# A nanobody against a FaeA-like family protein

Target, a FaeA-like family protein from Enterobacterales: MDKLTKKERIYMNLGKICSTRMGETRSTDPYLPESCWPKTREVAEECGESIYVTRHWLLQLVGEGKVNCYQGGAGRSNSLRWCIPNR

Starting nanobody, numbered sequentially along the chain: EVQLVESGGGLVQPGGSLTLSCAASGFTLSDKPVAWYRQAPGKKRELVAYILGGDLTGYMDSVKGRFTISRDNAKNSVYLQMNSLRAEDTAVYYCAKPEDPIINLREEYMKYWGQGTLVTVSS

In silico complex, binder last:
Amino acid sequence: MDKLTKKERIYMNLGKICSTRMGETRSTDPYLPESCWPKTREVAEECGESIYVTRHWLLQLVGEGKVNCYQGGAGRSNSLRWCIPNR
Amino acid sequence: EVQLVESGGGLVQPGGSLTLSCAASGFTLSDKPVAWYRQAPGKKRELVAYILGGDLTGYMDSVKGRFTISRDNAKNSVYLQMNSLRAEDTAVYYCAKPEDPIINLREEYMKYWGQGTLVTVSS
């Protein structure tokens, strides 16, 4: 329990945020709309980590295929949103 | 027609350097996600490095500190600078692009692939 790495805590807390938001939608869709995906800051605050540490690990998880990143429009880093892929 | 074309592969001694290029045609690479993969003989294709919009980059642990991915918007190209090459870096290197704006870097999410360029590091 208290042996979770920062990476594991960030992944777990991302999943919790996404699950909570999915339960708040009125849709029966099996996935969370991208506009509802948490931003980096929201994940960082939930985990008690800096934005830089959080983005670092979220990007590593994207590289592993465990996390989807929404990067619309201008590609700004402060506009990145994150979600756990279905399945 | 969207195309990605790799170049810059060749034969190099251990400890040497090479620069791979991925040139795009049919679309603008600016702020688009691009990834480099490699496939050694008899092995599965593996992710090496990637660059997202805002020039956010990431690397697999086996290449971190030795490889650098970068983008040149004027040339509509992405580069992989490979330094301190080792025999285990021998592979066919591919650049690939996922469909945006949703980015997952598992191989099956890549929509466009280049033909590959061979890098041989001989001991």

All structures and binding changes described here were predicted by computation, not measured.

## CDR3 and CDR2 near the target helix

The predicted grip of the Leu105Val variant on the target loosened sharply relative to the starting design, which remained the reference. Leu105, in the binder's CDR3, had rested against Val62 and Gly63 of a target helix. With valine, no reliable bound arrangement emerged. Valine is also hydrophobic but branches at the beta carbon, next to the backbone, a shape that may have fitted poorly here.

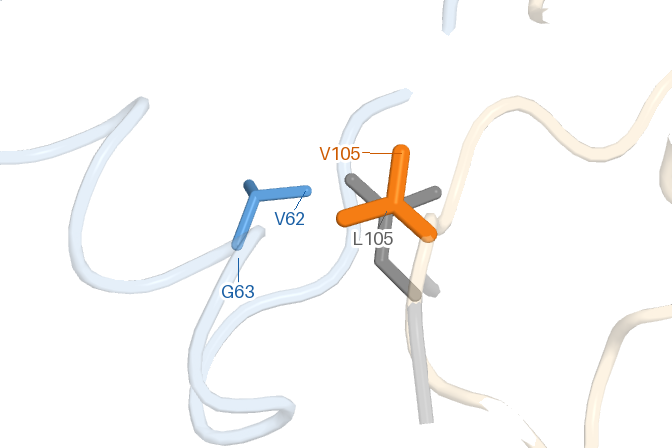
Leu105Val overlaid on the reference pose near target Val62 and Gly63, with the old side chain gray, the new one orange and target residues blue. Throughout, dashed lines are the polar contacts of just the one model drawn; a bond that most other predictions lack is treated as absent in the text.

According to the structural model, Asn104Thr greatly decreased binding. The binder's Asn104 had touched target Gly65 and hydrogen-bonded to both that residue's backbone and target Asn68. The variant could not be placed with confidence. An amide can donate and accept hydrogen bonds through separate atoms, and threonine's shorter side chain probably could not bridge the same partners.

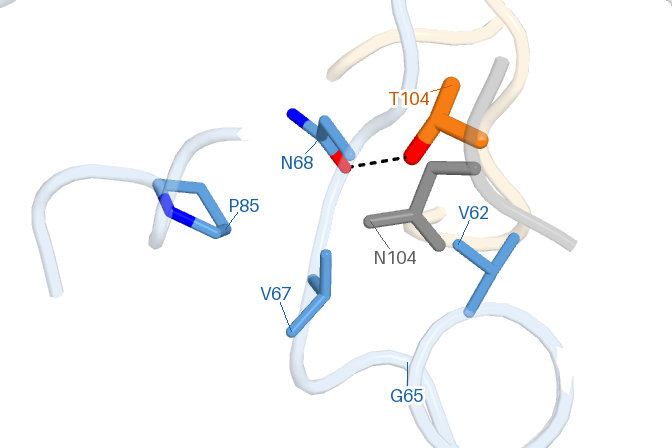
Asn104Thr with target Val62, Gly65, Val67, Asn68 and Pro85.

Variant Tyr50Gln behaved in the prediction as a severely compromised binder. In CDR2, Tyr50 had lain against target Leu59 and hydrogen-bonded to its backbone, whereas glutamine left the docking uncertain. Glutamine can form hydrogen bonds too, but it presumably lacked the reach and broad surface of the aromatic ring.

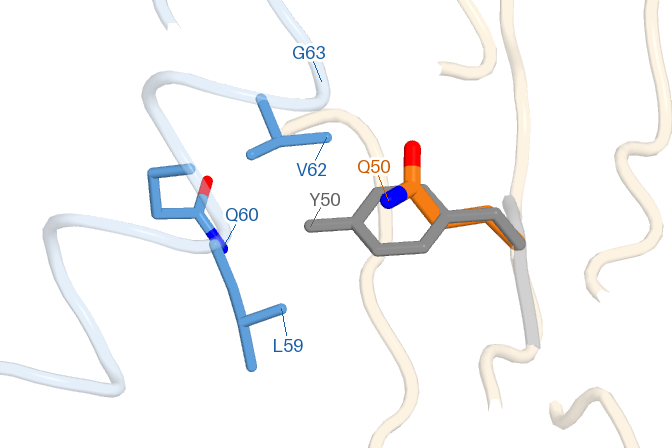
Tyr50Gln overlaid on the reference pose near target Leu59, Gln60, Val62 and Gly63.

## The binder's loops and the target's strand and helix

With Val34Ile+Met110Leu, computed binding deteriorated relative to the reference. Neither binder position, in CDR1 and CDR3 respectively, made lasting contact with the target before or after. The contacts therefore did not explain the loss, and neither substitution could be singled out.

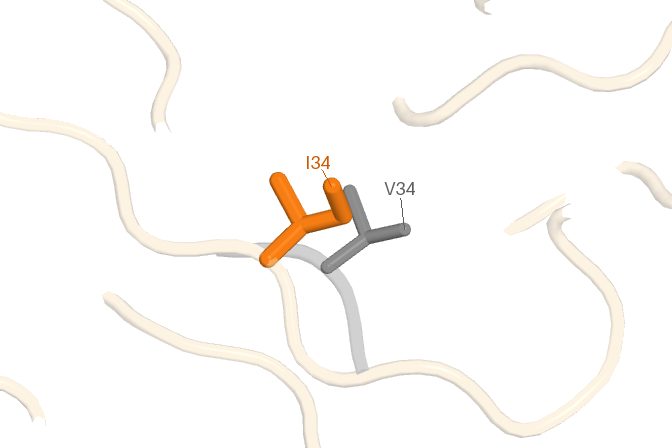
Val34Ile, with no target residue near enough to be drawn.

Predicted binding was greatly diminished in the Gly53His variant. Gly53 of CDR2 had hydrogen-bonded through its backbone to Gln71 on a target strand, and histidine yielded no dependable complex. Glycine fits tight spaces and adopts backbone angles that other residues resist, and either property may have mattered.

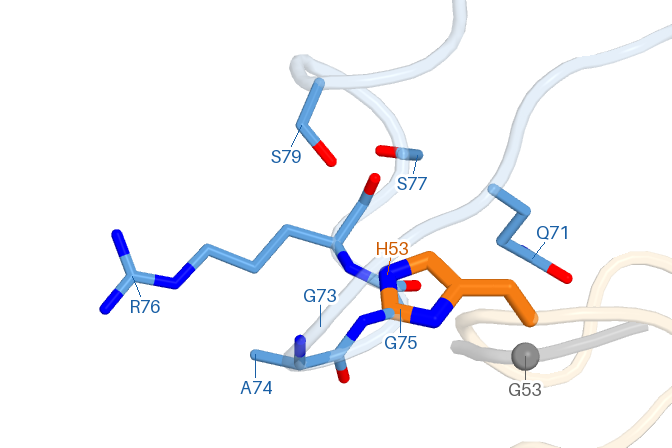
Gly53His overlaid on the reference pose near target Gln71, Ala74, Gly75 and Ser77.

Modelled binding strength for Pro101His+Ile103Leu seemed far lower than for the reference. Both CDR3 residues had paired with the target strand, backbone to backbone: Pro101 with target Gln71, and Ile103 with target Cys69. Pro101 had also leaned on target Tyr70, and Ile103 on target Cys69 and Gln71. The variant had no trustworthy placement, perhaps because this pairing was disturbed, though the responsible substitution was unclear.

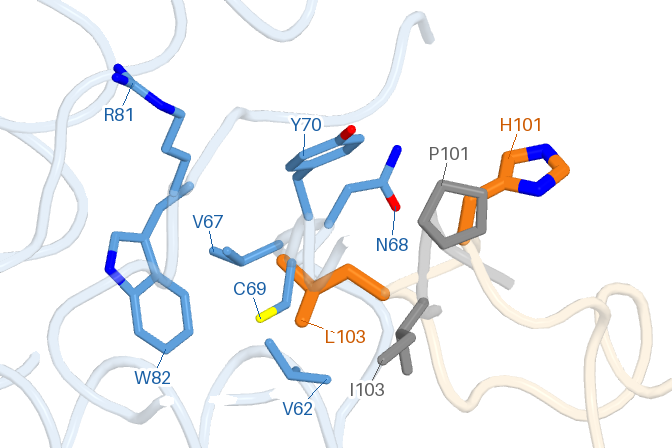
Pro101His+Ile103Leu overlaid on the reference pose near target Val62, Asn68, Cys69 and Tyr70.

The predicted grip of the Pro101Arg variant neither tightened nor loosened appreciably, and the reference was kept. Like proline, arginine touched target Tyr70 and formed the backbone hydrogen bond with target Gln71. That such different residues served equally suggested that these contacts did not depend on the proline ring.

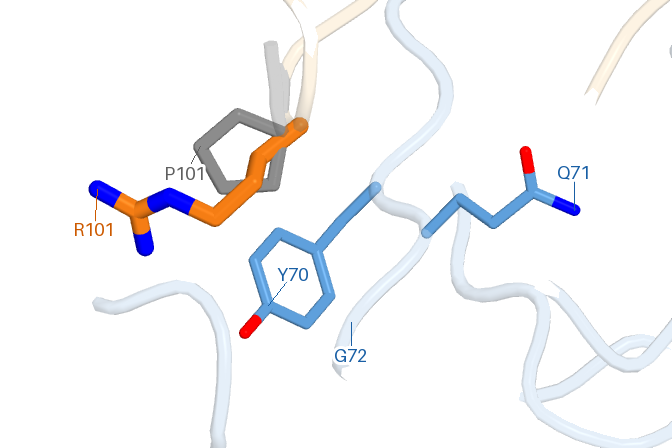
Pro101Arg with target Tyr70, Gln71 and Gly72.

According to the model, Leu105Ile decreased binding steeply. The binder leucine's contacts with target Val62 and Gly63 gave way to an unresolved complex. Isoleucine matches leucine in size but shares valine's beta branch, which strengthened the inference that bulk beside the backbone was unwelcome at this position.

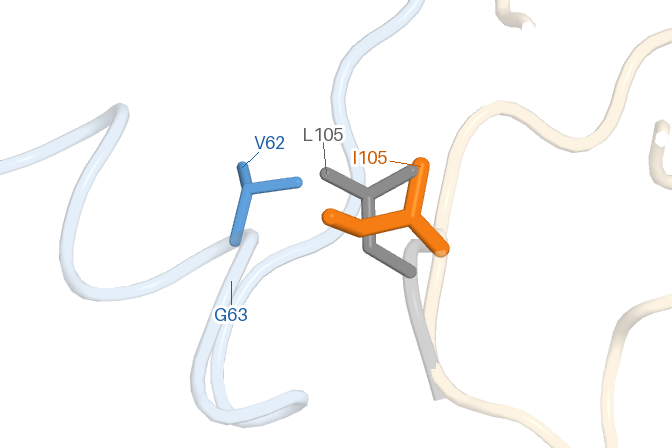
Leu105Ile with target Val62 and Gly63.

Variant Gly53His+Arg106Tyr behaved as a compromised binder in the prediction. In the reference, the binder's Gly53 had bonded to target Gln71 and its Arg106 had touched target Gly65, but the variant's position was too uncertain to assign contacts. The loss was milder than with Gly53His alone, so tyrosine may have compensated in part, although no contact showed how.

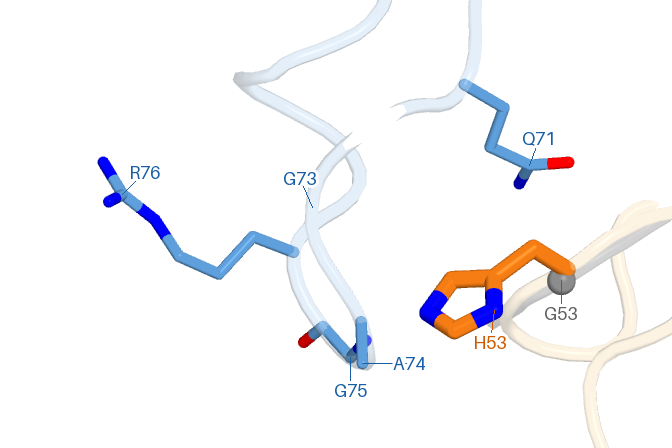
Gly53His with target Gln71, Gly73, Ala74, Gly75 and Arg76.

## Along CDR3

With Pro101Asp+Leu105Ala, computed binding improved, and this variant became the reference. The binder's Asp101 still touched target Tyr70 but lacked the backbone bond to target Gln71. Ala105 kept the contact with target Gly63 and replaced packing against target Val62 with a hydrogen bond between their backbones. Elsewhere in the binder, Tyr50 gained contact with target Val62, Leu52 met target Leu80, and Asn104 bonded to the backbone of target Val67.

A small, unbranched alanine may have let CDR3 settle closer to the helix, which would fit the poor results with valine and isoleucine. Neither substitution was tested alone, however, so the gain belonged to the pair.

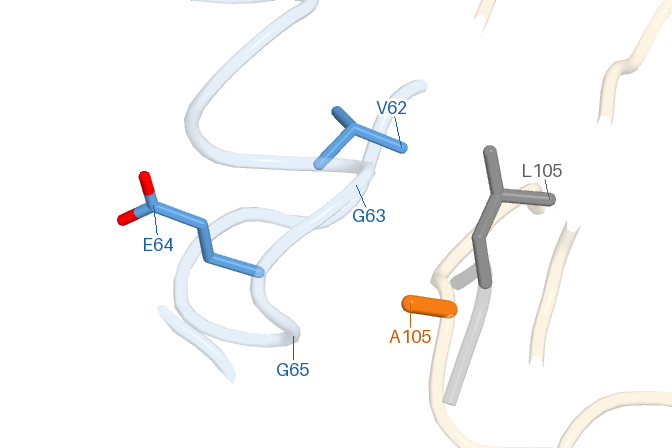
Leu105Ala with target Val62, Gly63, Glu64 and Gly65.

Predicted binding was strongly diminished by Tyr109Asp. In the new reference, the binder's Tyr109 hydrogen-bonded to target Asn68 and lay against target Asn68 and Arg87. Aspartate gave no reliable docking. Although a negative charge might seem a good partner for arginine, the short side chain probably could not replace the ring's reach and surface.

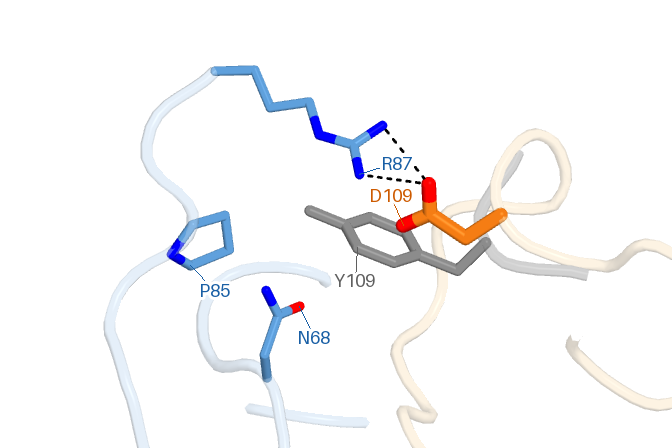
Tyr109Asp with target Asn68, Pro85 and Arg87.

Modelled binding strength for Asp101Gly seemed about level with the reference, which kept its aspartate. Glycine gave up the contact with target Tyr70 but restored the backbone bond to target Gln71, while the binder's Asp31 reached target Ala74. These changes may have balanced out, and the earlier improvement apparently did not require a negative charge at position 101.

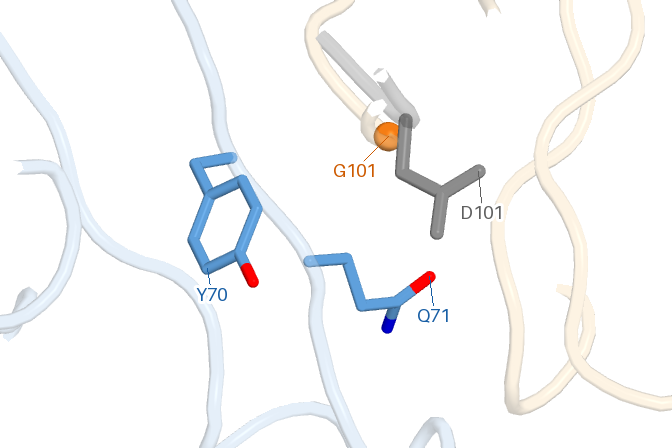
Asp101Gly with target Tyr70 and Gln71.

The predicted grip of the Asp101Ile variant loosened greatly. Isoleucine kept the contact with target Tyr70, added target Gln71 and Gly72, and formed the backbone bond with Gln71. The binder's Arg106 also reached target Pro85, but its Leu52 and Met60 parted from target Leu80 and Gly63, respectively. A beta-branched residue may have shifted the binder's seating, though the contacts did not clearly explain so large a loss.

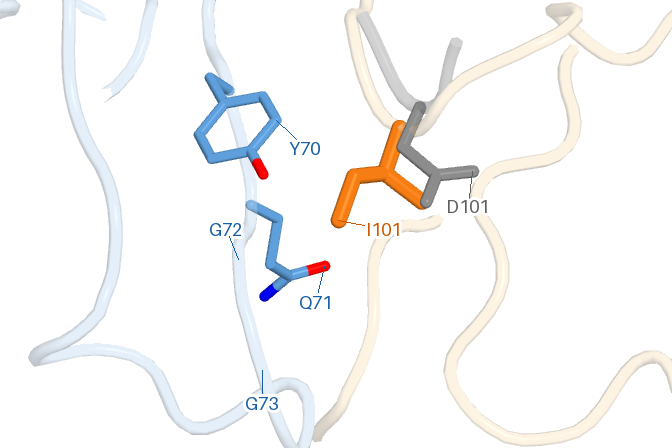
Asp101Ile with target Tyr70, Gln71, Gly72 and Gly73.

According to the structural model, Tyr109Gly sharply decreased binding. It removed the binder side chain that had engaged target Asn68 and Arg87, and no convincing complex remained. Since glycine adds no charge, loss of the tyrosine itself was the simplest explanation for both results at this position.

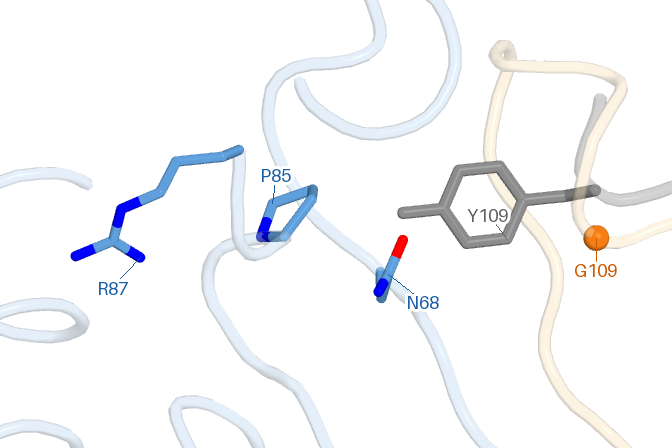
Tyr109Gly with target Asn68, Pro85 and Arg87.

Variant Ile103His behaved as a badly compromised binder in the model. The binder's Ile103 had shared a backbone hydrogen bond with target Cys69, and histidine left the binding mode unsettled. Histidine has the same backbone groups, so its more polar, flat ring may have been less able to hold them against the strand.

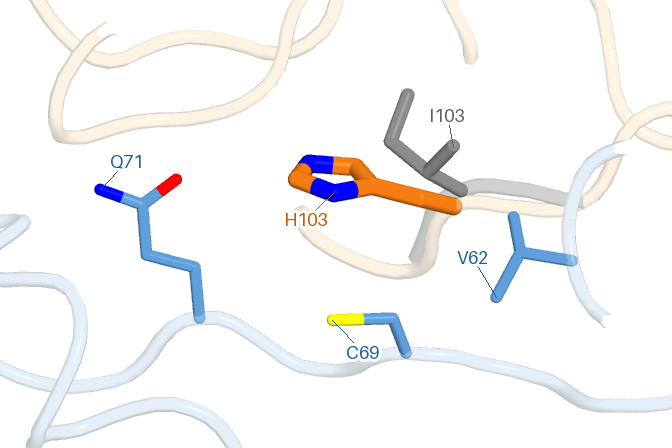
Ile103His with target Val62, Cys69 and Gln71.

## CDR2 and CDR3 across the target's loops and helix

With Gly53Arg+Arg106Tyr, computed binding deteriorated severely. The binder's Arg53 kept its backbone bond to target Gln71, pressed against that residue, and bonded to the backbone of target Ser77. Arg106 had hydrogen-bonded to the backbones of target Gly65 and Arg87, whereas Tyr106 touched both residues but bonded only to Arg87. The binder's Leu52, Leu56 and Asp61 gained contacts with target Gln71, Asn78 and His56, respectively.

Against these gains, the binder's Tyr50 lost its bond to target Leu59 and its contact with target Val62. Weaker anchoring on the helix may have outweighed the additions, but the effects of the two substitutions could not be separated.

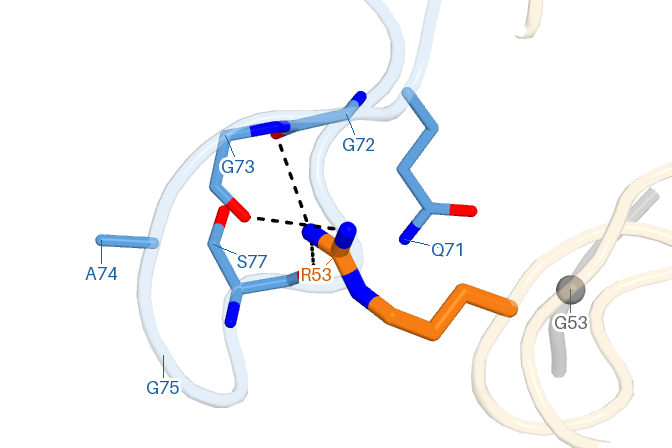
Gly53Arg with target Gln71, Ala74, Gly75 and Ser77.

Predicted binding was heavily diminished by Asn104Trp. The binder's Asn104 had sat against target Gly65 while bonding to target Asn68 and the backbone of target Val67. Tryptophan produced no credible placement. With both a smaller and a much larger replacement faring poorly, the site appeared to need asparagine's particular size and bonding geometry.

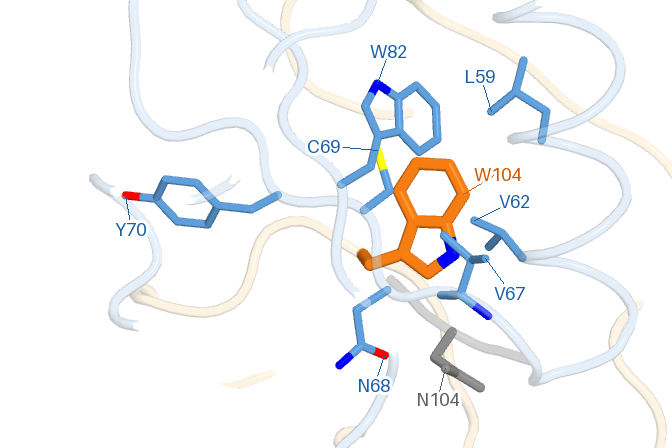
Asn104Trp overlaid on the reference pose near target Val62, Val67, Asn68 and Trp82.

Modelled binding strength for Gly58Tyr seemed far higher than for the reference, and the substitution was kept. Gly58 in CDR2 had made no persistent contact, whereas tyrosine lay against Gln60 and Gly63 of the target helix. The binder's Ile103 gained packing against target Cys69, while its Leu52 and Met60 lost touch with target Leu80 and Gly63. A helical glycine leaves a shallow, exposed patch, and covering target Gly63 with a flat ring plausibly supplied the gain.

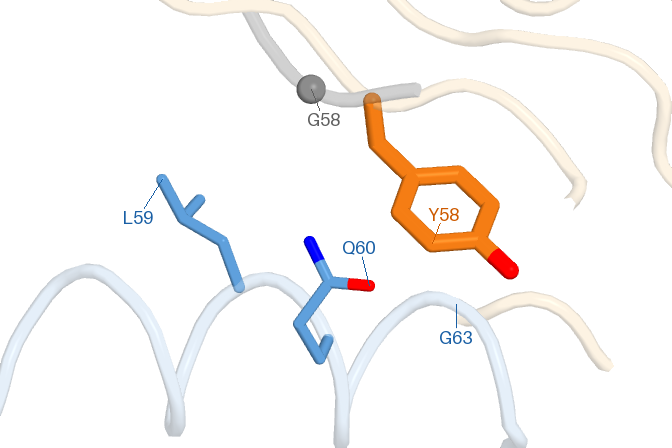
Gly58Tyr with target Leu59, Gln60 and Gly63.

## The whole interface

The best design carried Gly58Tyr+Pro101Asp+Leu105Ala. It was predicted to bind far better than the starting nanobody, and its interface was modelled with confidence.

Final sequence: EVQLVESGGGLVQPGGSLTLSCAASGFTLSDKPVAWYRQAPGKKRELVAYILGGDLTYYMDSVKGRFTISRDNAKNSVYLQMNSLRAEDTAVYYCAKPEDDIINAREEYMKYWGQGTLVTVSS

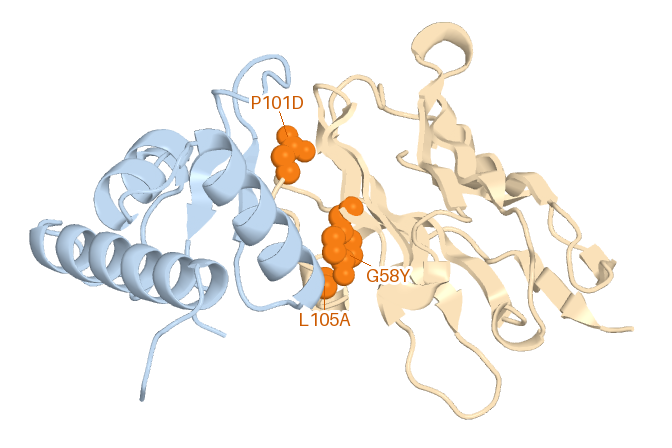
The final complex, with the target pale blue, the binder pale orange and the side chains changed from the start as orange spheres.

On the target helix, the predictions favored aromatic cover from CDR2: Tyr50 against target Leu59 and Val62, and Tyr58 against target Gln60 and Gly63. At binder position 105 they favored alanine, introduced together with Asp101, and disfavored beta-branched valine and isoleucine.

Along the target strand and the loop leading into it, they favored a hydrophobic Ile103 paired with target Cys69, the compact amide of Asn104 bonding to target Gly65, Val67 and Asn68, and the ring of Tyr109 against target Asn68. The binder's Ile102 and Arg106 also contributed contacts, though neither was varied alone. Binder position 101 accepted proline, arginine, aspartate or glycine in the backgrounds tested, but not isoleucine.

Finally, the predictions favored keeping glycine at binder position 53, where every variant with a bulky residue fared worse, and avoiding new contacts that came at the expense of Tyr50's hold on the target helix.